Mutating a nanobody against a DUF424 protein

The starting design is a 117-residue nanobody that sits across helices, strands and loops of its target, a DUF424 domain-containing protein from Thermoprotei. Every structure and binding outcome here comes from computation, not from experiment.

Target sequence: MAGLFRVKIMNMGEERIVSVCDEELLGKVLVDEKRKIKIRIDEPFYGGDLMELDEALEVISSSTQANLIGNRIVEAAIERGLVIREGVIEIAGVKHTQIILDKV

Starting nanobody: QVQLQESGGGLVQAGGSLRLSCKASGITFSTYTMTWYRQAPGKERELVALILRSGRTSTVDSVKGRFTISRDNVQNTVYLEMNNLKPEDTAVYYCNAVDPIRRTEYWGQGTQVTVSS

A model of the two together, with the target as the first chain:
């Protein structure tokens, strides 16, 4: 079982912008002093519906832009060919990436 | 050839209800993620609700509790049941289908919903 994910769909014109985090990350603050990065994993941006992995990946794959944070979702997206590992950064040991998907 | 045909729009009083339908042809409907969008005059098109191949739904906060998306894979139809309608719900409502594997996308022609005060 790959666990659960929070999937937030943002209402932005013609863009399908989706934020996905590993469920356990919601409410945490990640601080990376070396990179001078602070990320708050807050309800407004990441506090979406709980979904299983295949459902979260379906939403990501049908979006035009997705923001992913969490080792589980990022690795699963790499495995499915949605994310290139070189595009992933780590913040306080947590993987983060942004995907832009072209429509056909 | 692929076609998405919306129906069920119209004029309704505030507090009223409408049920929108979108009939799909030319696709294997059960393999598509289906979404309702709307566009009010002078505004950008916005997502309202989506339903995954599994039947799981997601609905934007502004209509949550009032609108319900559902699908019938036998009839190749996605529905939007709209209750407690408000003037701000006035828009053209569009049906959208995406194959999440091939990432192909189709749009319907839209159906007008007008909510009078």
């Amino acid at each position: 079982m790959a666990g659960l994910f929070r999937v937030k769909i943002m209402n932005m014109g013609e863009e399908r912008i989706v934020s996905v985090c590993d469920e356990e990350l919601l409410g945490k603050v990640l601080v990376d002093e070396k990179r001078k990065i602070k990320i708050r994993i807050d309800e407004p941006f990441y506090g979406g519906d709980l979904m299983e992995l295949d459902e979260a990946l379906e939403v990501i794959s049908s979006s035009t832009q997705a923001n992913l944070i969490g080792n589980r979702i990022v690795e699963a997206a790499i495995e499915r060919g949605l994310v290139i590992r070189e595009g992933v950064i780590e913040i306080a040991g947590v993987k983060h990436t942004q995907i832009i998907l072209d429509k056909v | 050839q692929v076609q998405l045909q919306e129906s069920g729009g119209g004029l309704v009083q505030a507090g009223g209800s409408l049920r929108l339908s979108c009939k799909a042809s030319g696709i294997t409907f059960s393999t598509y993620t289906m979404t309702w969008y709307r566009q009010a005059p002078g505004k950008e098109r916005e997502l309202v609700a989506l339903i995954l191949r599994s039947g799981r739904t997601s609905t934007v906060d502004s209509v949550k509790g009032r609108f319900t998306i559902s699908r019938d894979n036998v009839q190749n139809t996605v529905y939007l049941e709209m209750n407690n309608l408000k003037p701000e719900d006035t828009a053209v409502y569009y049906c959208n289908a995406v194959d999440p594997i091939r990432r192909t996308e189709y749009w319907g022609q839209g159906t007008q919903v007008t909510v009078s005060s």

Residues are numbered sequentially along each chain, not by an antibody scheme. The binder's first two binding loops, CDR1 and CDR2, face an acidic helix bearing target Glu55 and Glu58. CDR3 reaches target Ser61, Ser62 and the C-terminal tail, while the binder's framework lies against target Ile9, Asn11 and Arg16. Each variant is made from, and compared with, the best design so far, called the working design.

1. Binder Ser54, in CDR2, hydrogen-bonds to target Glu55. Is the Ser54Thr variant predicted to bind more tightly or more loosely than the starting design? Prediction: More loosely. Threonine keeps the hydrogen bond, while elsewhere binder Glu46 leaves target Asn11 and binder Arg103 gains a bond to the backbone of target Ser63. The added methyl group may fit awkwardly, but the contacts give no clear explanation.

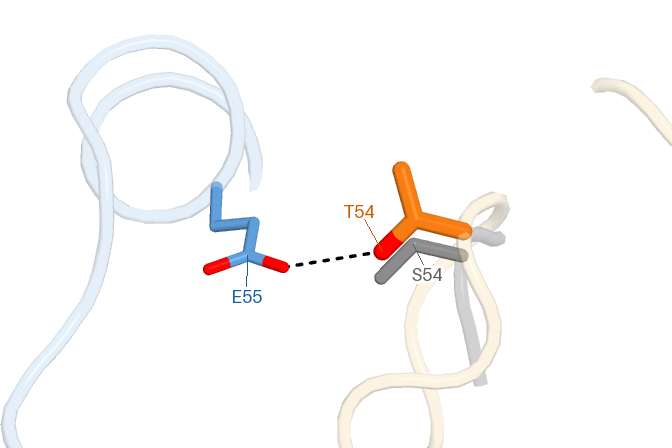
Ser54Thr beside target Glu55, with the old side chain in gray, the new one in orange and the target in blue. Only one of the repeated predictions is pictured each time, with dashes for its possible hydrogen bonds; the discussion ignores those that don't recur across predictions.

2. Binder Arg56, in CDR2, forms a salt bridge with target Glu55, rests against Met51 and hydrogen-bonds to the backbone of Leu50. What would you anticipate from Arg56Ser? Prediction: A steep decline in binding. The variant cannot be placed reliably on the target. Serine probably has neither the reach nor the charge to replace arginine's interactions.

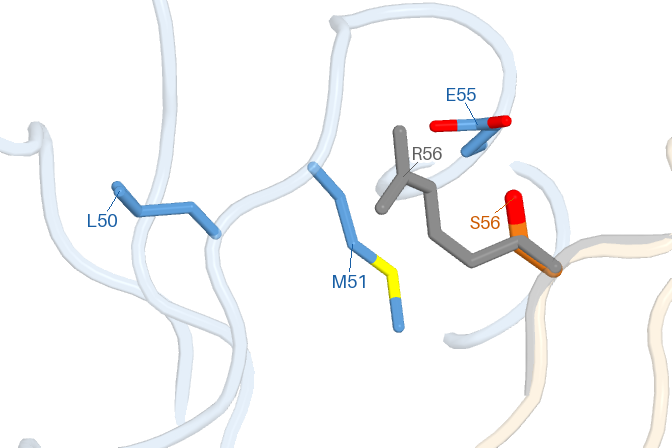
Arg56Ser laid onto the earlier pose, with target Leu50, Met51 and Glu55.

3. Binder Pro100, in CDR3, lies against target Glu58, and its backbone hydrogen-bonds to target Ser61. Does Pro100Asp give better predicted affinity? Prediction: No, poorer affinity. Aspartate touches and hydrogen-bonds to Ser61, but the Glu58 contact goes, as does CDR3 packing against target Leu101, Lys103 and Val104. Proline's ring may hold the loop in shape, and a negative charge probably sits poorly near Glu58.

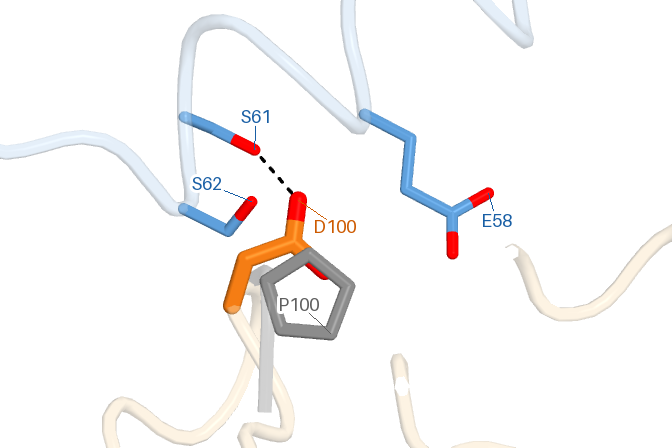
Pro100Asp with target Glu58, Ser61 and Ser62.

4. Ser54Gly removes the binder side chain that hydrogen-bonds to target Glu55. Is this variant expected to retain less affinity than the working design? Prediction: No, it retains about the same. Glycine makes no lasting target contact, which suggests that serine's hydrogen bond adds little. The working design keeps Ser54.

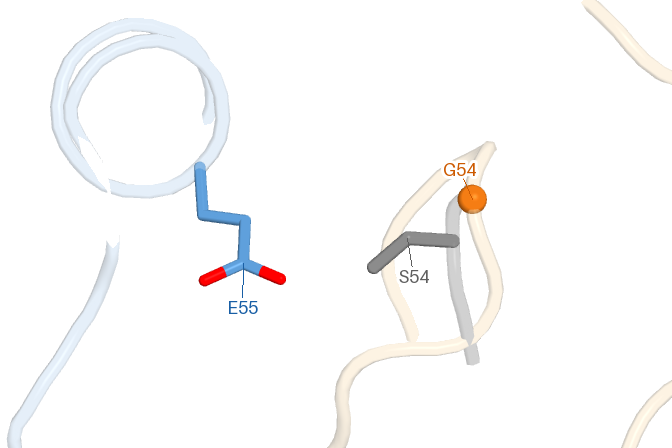
Ser54Gly beside target Glu55.

5. Binder Thr33, in CDR1, hydrogen-bonds to target Glu58. Would you expect Thr33Asn to tighten or loosen binding? Prediction: It loosens binding greatly. No dependable bound arrangement emerges. Asparagine can also donate hydrogen bonds, so the likely requirement is threonine's particular shape and the placement of its hydroxyl.

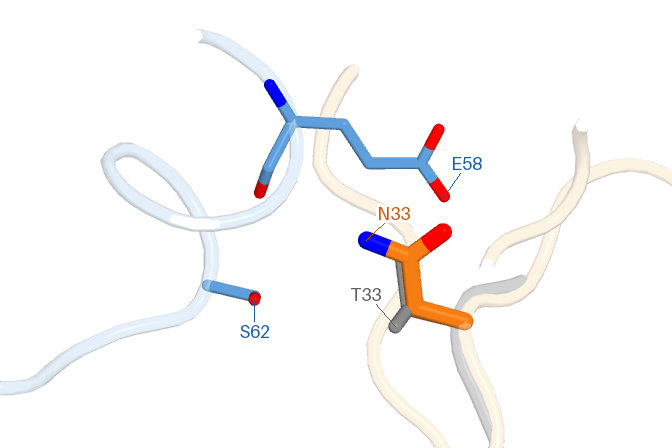
Thr33Asn laid onto the earlier pose, with target Glu58 and Ser62.

6. Binder Arg103, in CDR3, rests against target Leu101. If you try Arg103Tyr, what outcome do you anticipate? Prediction: A large decline in binding. The binder's position becomes uncertain. A rigid, neutral ring may be unable to follow the target's tail as a long, flexible arginine can.

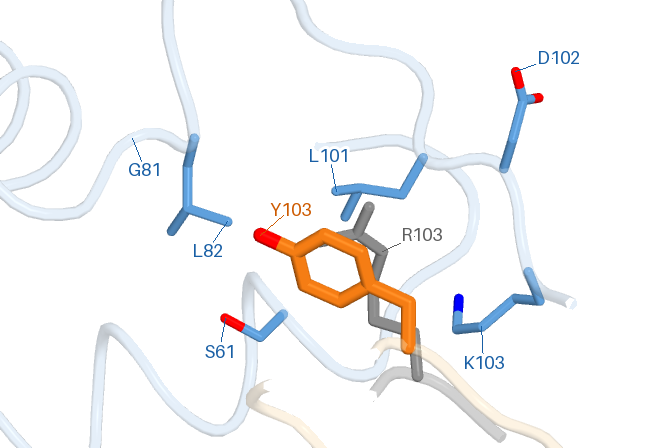
Arg103Tyr with target residues including Ser61, Leu82, Leu101 and Asp102.

7. Binder Val98, in CDR3, touches target Ser62. Does Val98Gln improve predicted affinity? Prediction: Yes, better affinity. Glutamine still touches Ser62. Elsewhere, binder Leu50 meets target Val59 and binder Glu44 meets target Glu14, despite the glutamates' like charges, while binder Glu105 loses its salt bridge to target Lys103. A polar side chain may suit the serine's surroundings, though these mixed changes leave the cause unsettled. Val98Gln joins the working design.

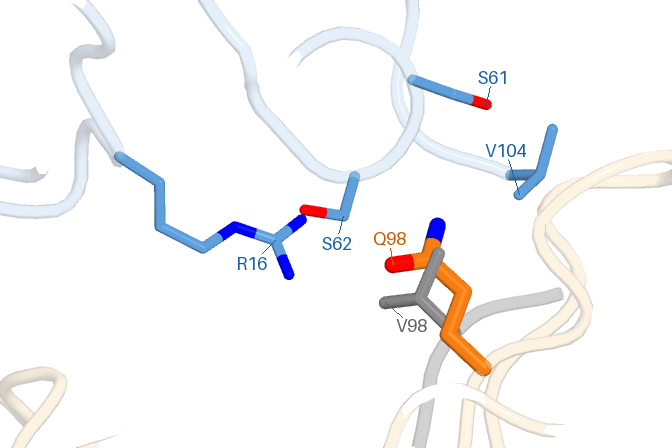
Val98Gln with target Arg16, Ser61, Ser62 and Val104.

8. Binder Arg103 now hydrogen-bonds to the backbones of target Ser61, Ser63 and Asp102, and lies against Leu101 and Val104. Does Arg103Gln retain less computed affinity? Prediction: Yes, much less. The variant finds no convincing placement. Since tyrosine also fares poorly, the site probably favors arginine's reach and its ability to donate hydrogen bonds in several directions.

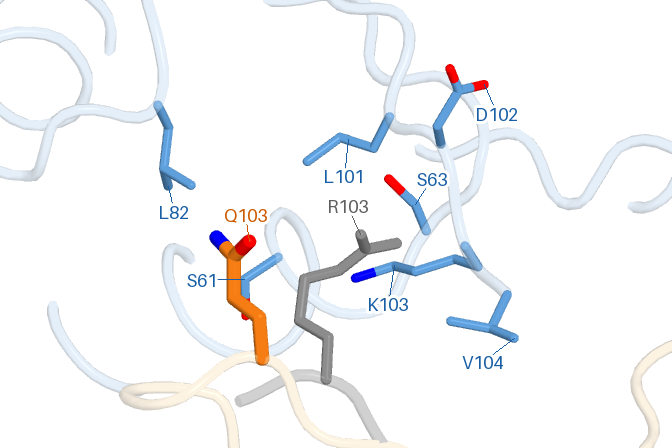
Arg103Gln with target residues including Ser61, Ser63, Leu101 and Asp102.

9. Binder Ser58, in CDR2, touches target Ile9 and hydrogen-bonds to target Asp49. Is Ser58Arg predicted to bind more tightly or more loosely? Prediction: Far more loosely. The modelled complex is too uncertain to read contacts from. Although Asp49 offers an opposite charge, arginine's charged tip may be poorly accommodated beside the nonpolar Ile9.

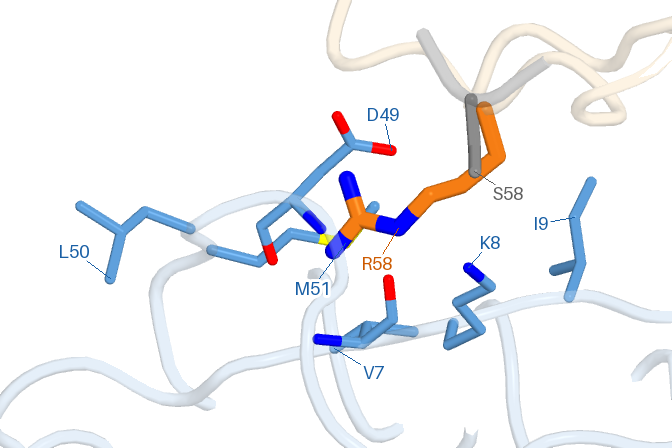
Ser58Arg laid onto the earlier pose, with target residues including Lys8, Ile9, Asp49 and Met51.

10. Thr33Tyr replaces the binder's CDR1 threonine, which hydrogen-bonds to target Glu58, with another hydroxyl-bearing residue. What would you anticipate for binding? Prediction: A sharp decline. As with asparagine, no trustworthy pose appears. Tyrosine holds its hydroxyl much farther from the backbone, again suggesting that this position needs threonine's compact geometry.

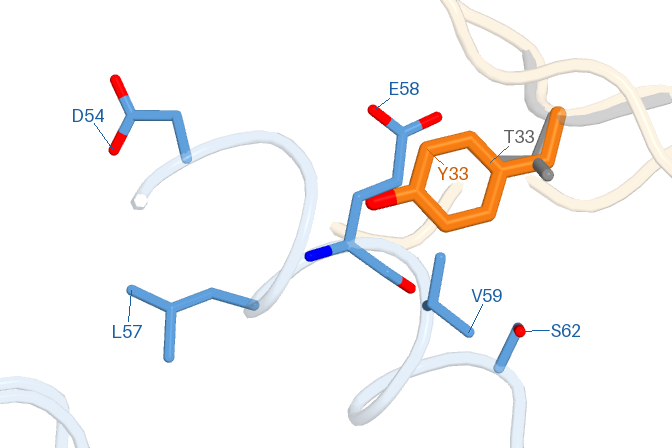
Thr33Tyr laid onto the earlier pose, with target residues including Asp54, Glu58 and Ser62.

11. Ser58Tyr puts an aromatic ring where the binder's serine contacts target Ile9 and Asp49. Does it give better predicted affinity than the working design has? Prediction: Yes, better affinity. Tyrosine lies against Ile9 and gives up the hydrogen bond to Asp49. Among other shifts, binder Thr33 packs against target Glu58, and binder Arg53 gains a salt bridge to target Asp54 while nearing the like-charged target Arg80. The ring plausibly covers the nonpolar strand surface better than serine does. Ser58Tyr is carried forward alongside Val98Gln.

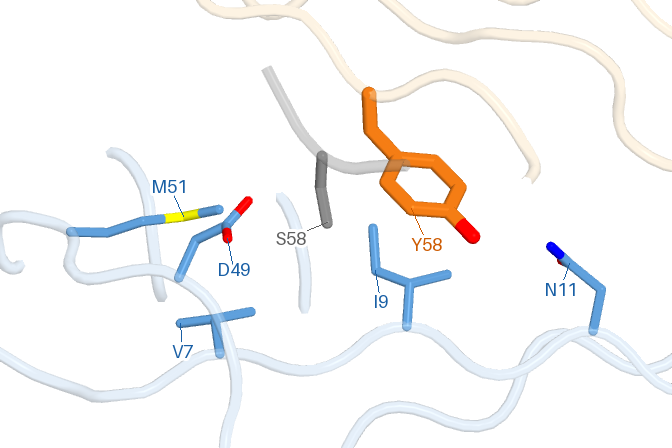
Ser58Tyr with target Val7, Ile9, Asn11, Asp49 and Met51.

12. Binder Tyr58 now rests on target Ile9. Is Tyr58Ala expected to retain less affinity? Prediction: Yes, far less. Alanine still reaches Ile9, and the binder's framework gains contacts with target Ile9 and Asn11, but binder Arg53 loses its salt bridge to target Asp54. Merely touching Ile9 seems insufficient, since a methyl group covers much less surface than a ring.

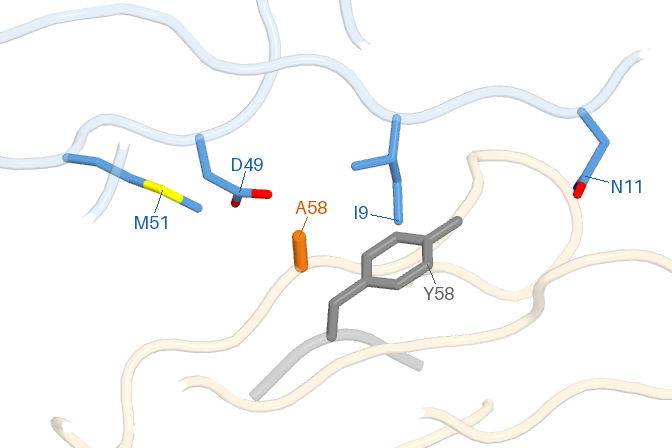
Tyr58Ala with target Ile9, Asn11, Asp49 and Met51.

13. Binder Leu52, in CDR2, nestles against Glu55, Glu58 and Val59 on the target helix. Would you expect Leu52Arg to bind more tightly or more loosely? Prediction: Much more loosely. The binder adopts a different pose, in which arginine forms a salt bridge with target Glu15 and hydrogen-bonds to the backbones of target Thr64 and Leu101. Despite its acidic neighbors, the original spot probably needs a nonpolar partner for Val59 and the glutamates' carbon chains.

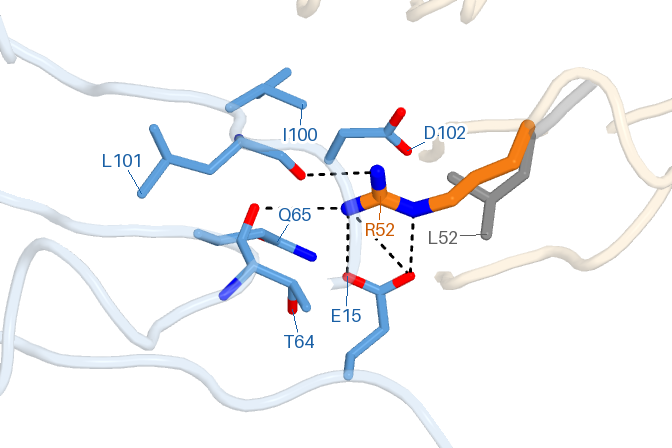
Leu52Arg with the old binder laid onto the new pose, near target Glu15, Thr64 and Leu101.

14. Binder Leu50, in CDR2, only grazes target Ile9 and Arg16. What outcome would you anticipate from Leu50Tyr? Prediction: A large decline in binding. Tyrosine packs against both residues and other new contacts form, but binder Thr33 and Leu52 lose packing against target Glu58 and Glu55, respectively. The larger ring may gain contact with the strands at the expense of the fit on the helix.

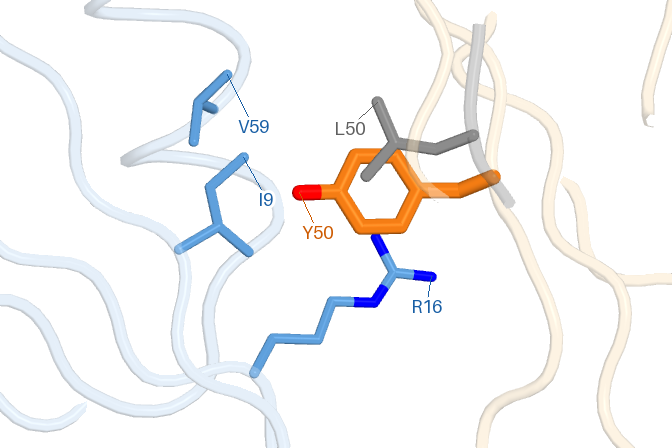
Leu50Tyr with target Ile9, Arg16 and Val59.

15. Binder Thr35, in CDR1, brushes target Arg16. Does Thr35Pro give better computed affinity? Prediction: No, poorer affinity. Proline's contact is just as faint. Binder Gln98 gains a hydrogen bond to target Ser62, and binder Thr33 loses its packing against target Glu58. Proline lacks a backbone NH and may disturb the strand that supports CDR1.

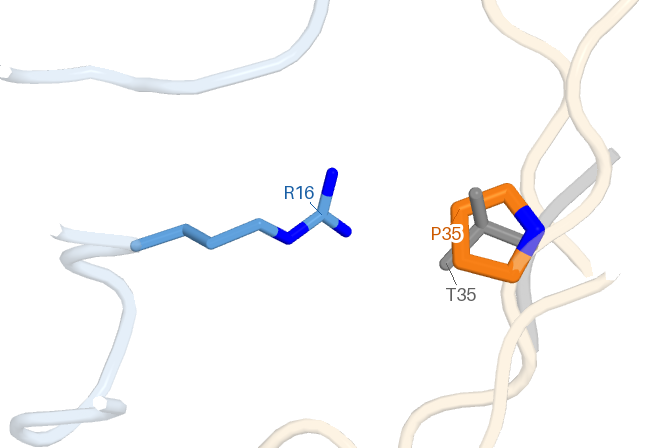
Thr35Pro beside target Arg16.

16. Binder Arg53, in CDR2, forms salt bridges with target Asp54 and Glu58 and lies near target Arg80, while its backbone also bonds to Glu58. Does Arg53Asn retain less predicted affinity? Prediction: Yes, much less. Asparagine touches Glu58 and hydrogen-bonds to it through both backbone and side chain, but the salt bridges are gone. Neutral hydrogen bonds apparently cannot replace charge pairing here.

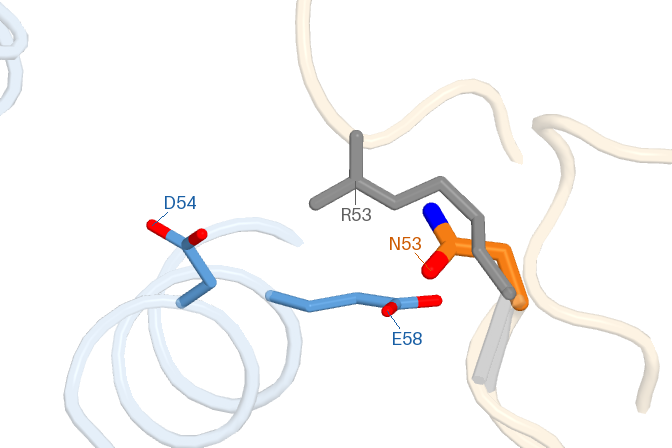
Arg53Asn with target Asp54 and Glu58.

17. Tyr58Ile swaps the binder's ring on target Ile9 for a branched aliphatic side chain. Is binding predicted to be tighter or looser? Prediction: Neither; it binds about as well. Isoleucine contacts both Ile9 and Met51 of the target, while some packing is lost elsewhere. Substantial nonpolar bulk seems to matter more than the ring or its hydroxyl. The working design keeps Tyr58.

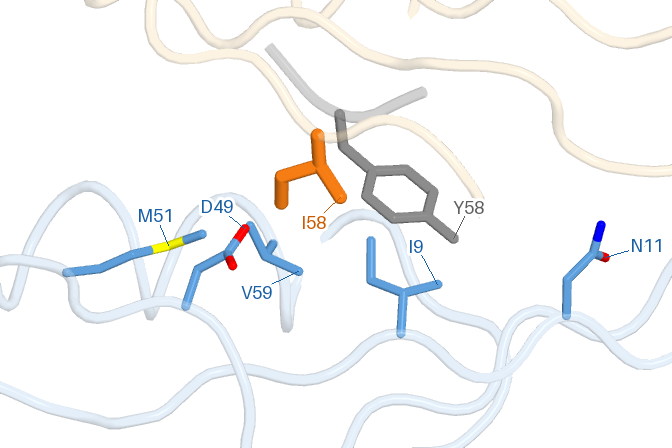
Tyr58Ile with target Ile9, Asn11, Asp49, Met51 and Val59.

18. Arg53Leu places a hydrophobic side chain where the binder pairs with target Asp54 and Glu58. What do you anticipate for binding? Prediction: A steep decline. The binder has no well-defined place on the target. Leucine, like asparagine, is uncharged, which strengthens the inference that this position needs a positive charge.

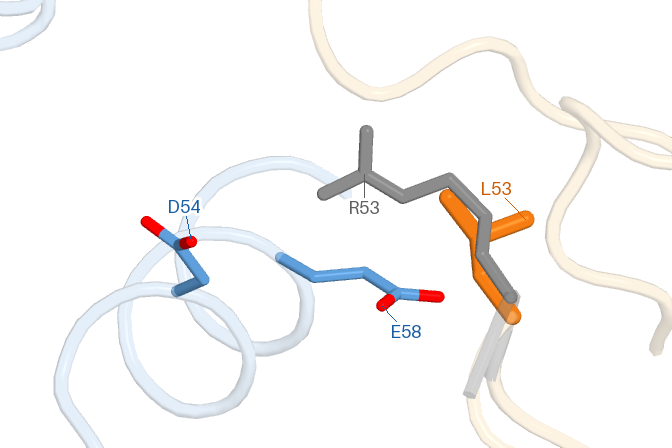
Arg53Leu with target Asp54 and Glu58.

19. Binder Ser54 touches and hydrogen-bonds to target Glu55 in the working design. Does Ser54Asp give better predicted affinity? Prediction: No, far poorer affinity. No reliable complex emerges. Glycine's result suggests that the hydrogen bond is dispensable, so repulsion between aspartate and Glu55 is the likelier cause, perhaps compounded by the added bulk.

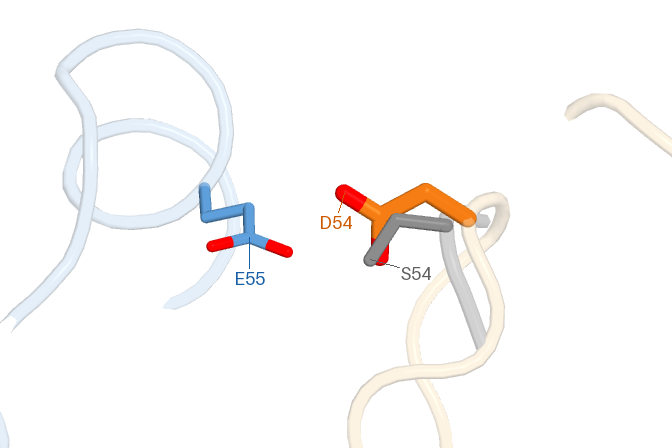
Ser54Asp laid onto the earlier pose, beside target Glu55.

The best design overall is variant 11, which carries Val98Gln and Ser58Tyr. It is predicted to bind far better than the starting design, and its interface is modelled with confidence.

Final nanobody: QVQLQESGGGLVQAGGSLRLSCKASGITFSTYTMTWYRQAPGKERELVALILRSGRTYTVDSVKGRFTISRDNVQNTVYLEMNNLKPEDTAVYYCNAQDPIRRTEYWGQGTQVTVSS

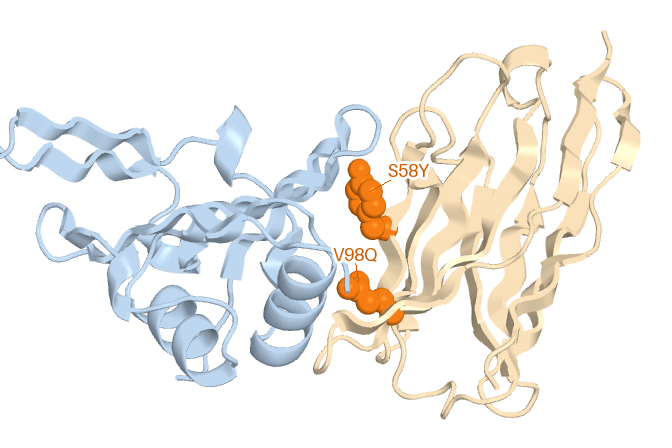
The whole final complex, with the target in pale blue, the binder in pale orange and the side chains of binder Tyr58 and Gln98 as orange spheres.

Along the target's acidic helix, the predictions favor long, positive side chains around a nonpolar center. Binder Arg53 pairs with target Asp54 and Glu58, binder Arg56 pairs with target Glu55, and binder Leu52 covers the helix surface around target Val59. Beside them, the binder does best with threonine at 33 and a very small, uncharged residue, serine or glycine, at 54.

Over target Ile9, the predictions favor a sizeable, mostly nonpolar side chain at binder position 58, either tyrosine or isoleucine. In CDR3 they favor proline at 100 and arginine at 103, which bonds to the target's backbone. They also prefer glutamine to valine at 98, although it makes no steady contact in the final model.

The predictions argue against removing the binder's arginines at 53, 56 or 103, placing aspartate near the acidic helix at 54 or 100, and adding arginine at 52 or 58, where nearby acids border nonpolar surface. They also disfavor alanine at 58, tyrosine at 50 and proline at 35. Across these variants, new contacts elsewhere do not appear to make up for losing the binder's charge pairing and nonpolar fit on the helix.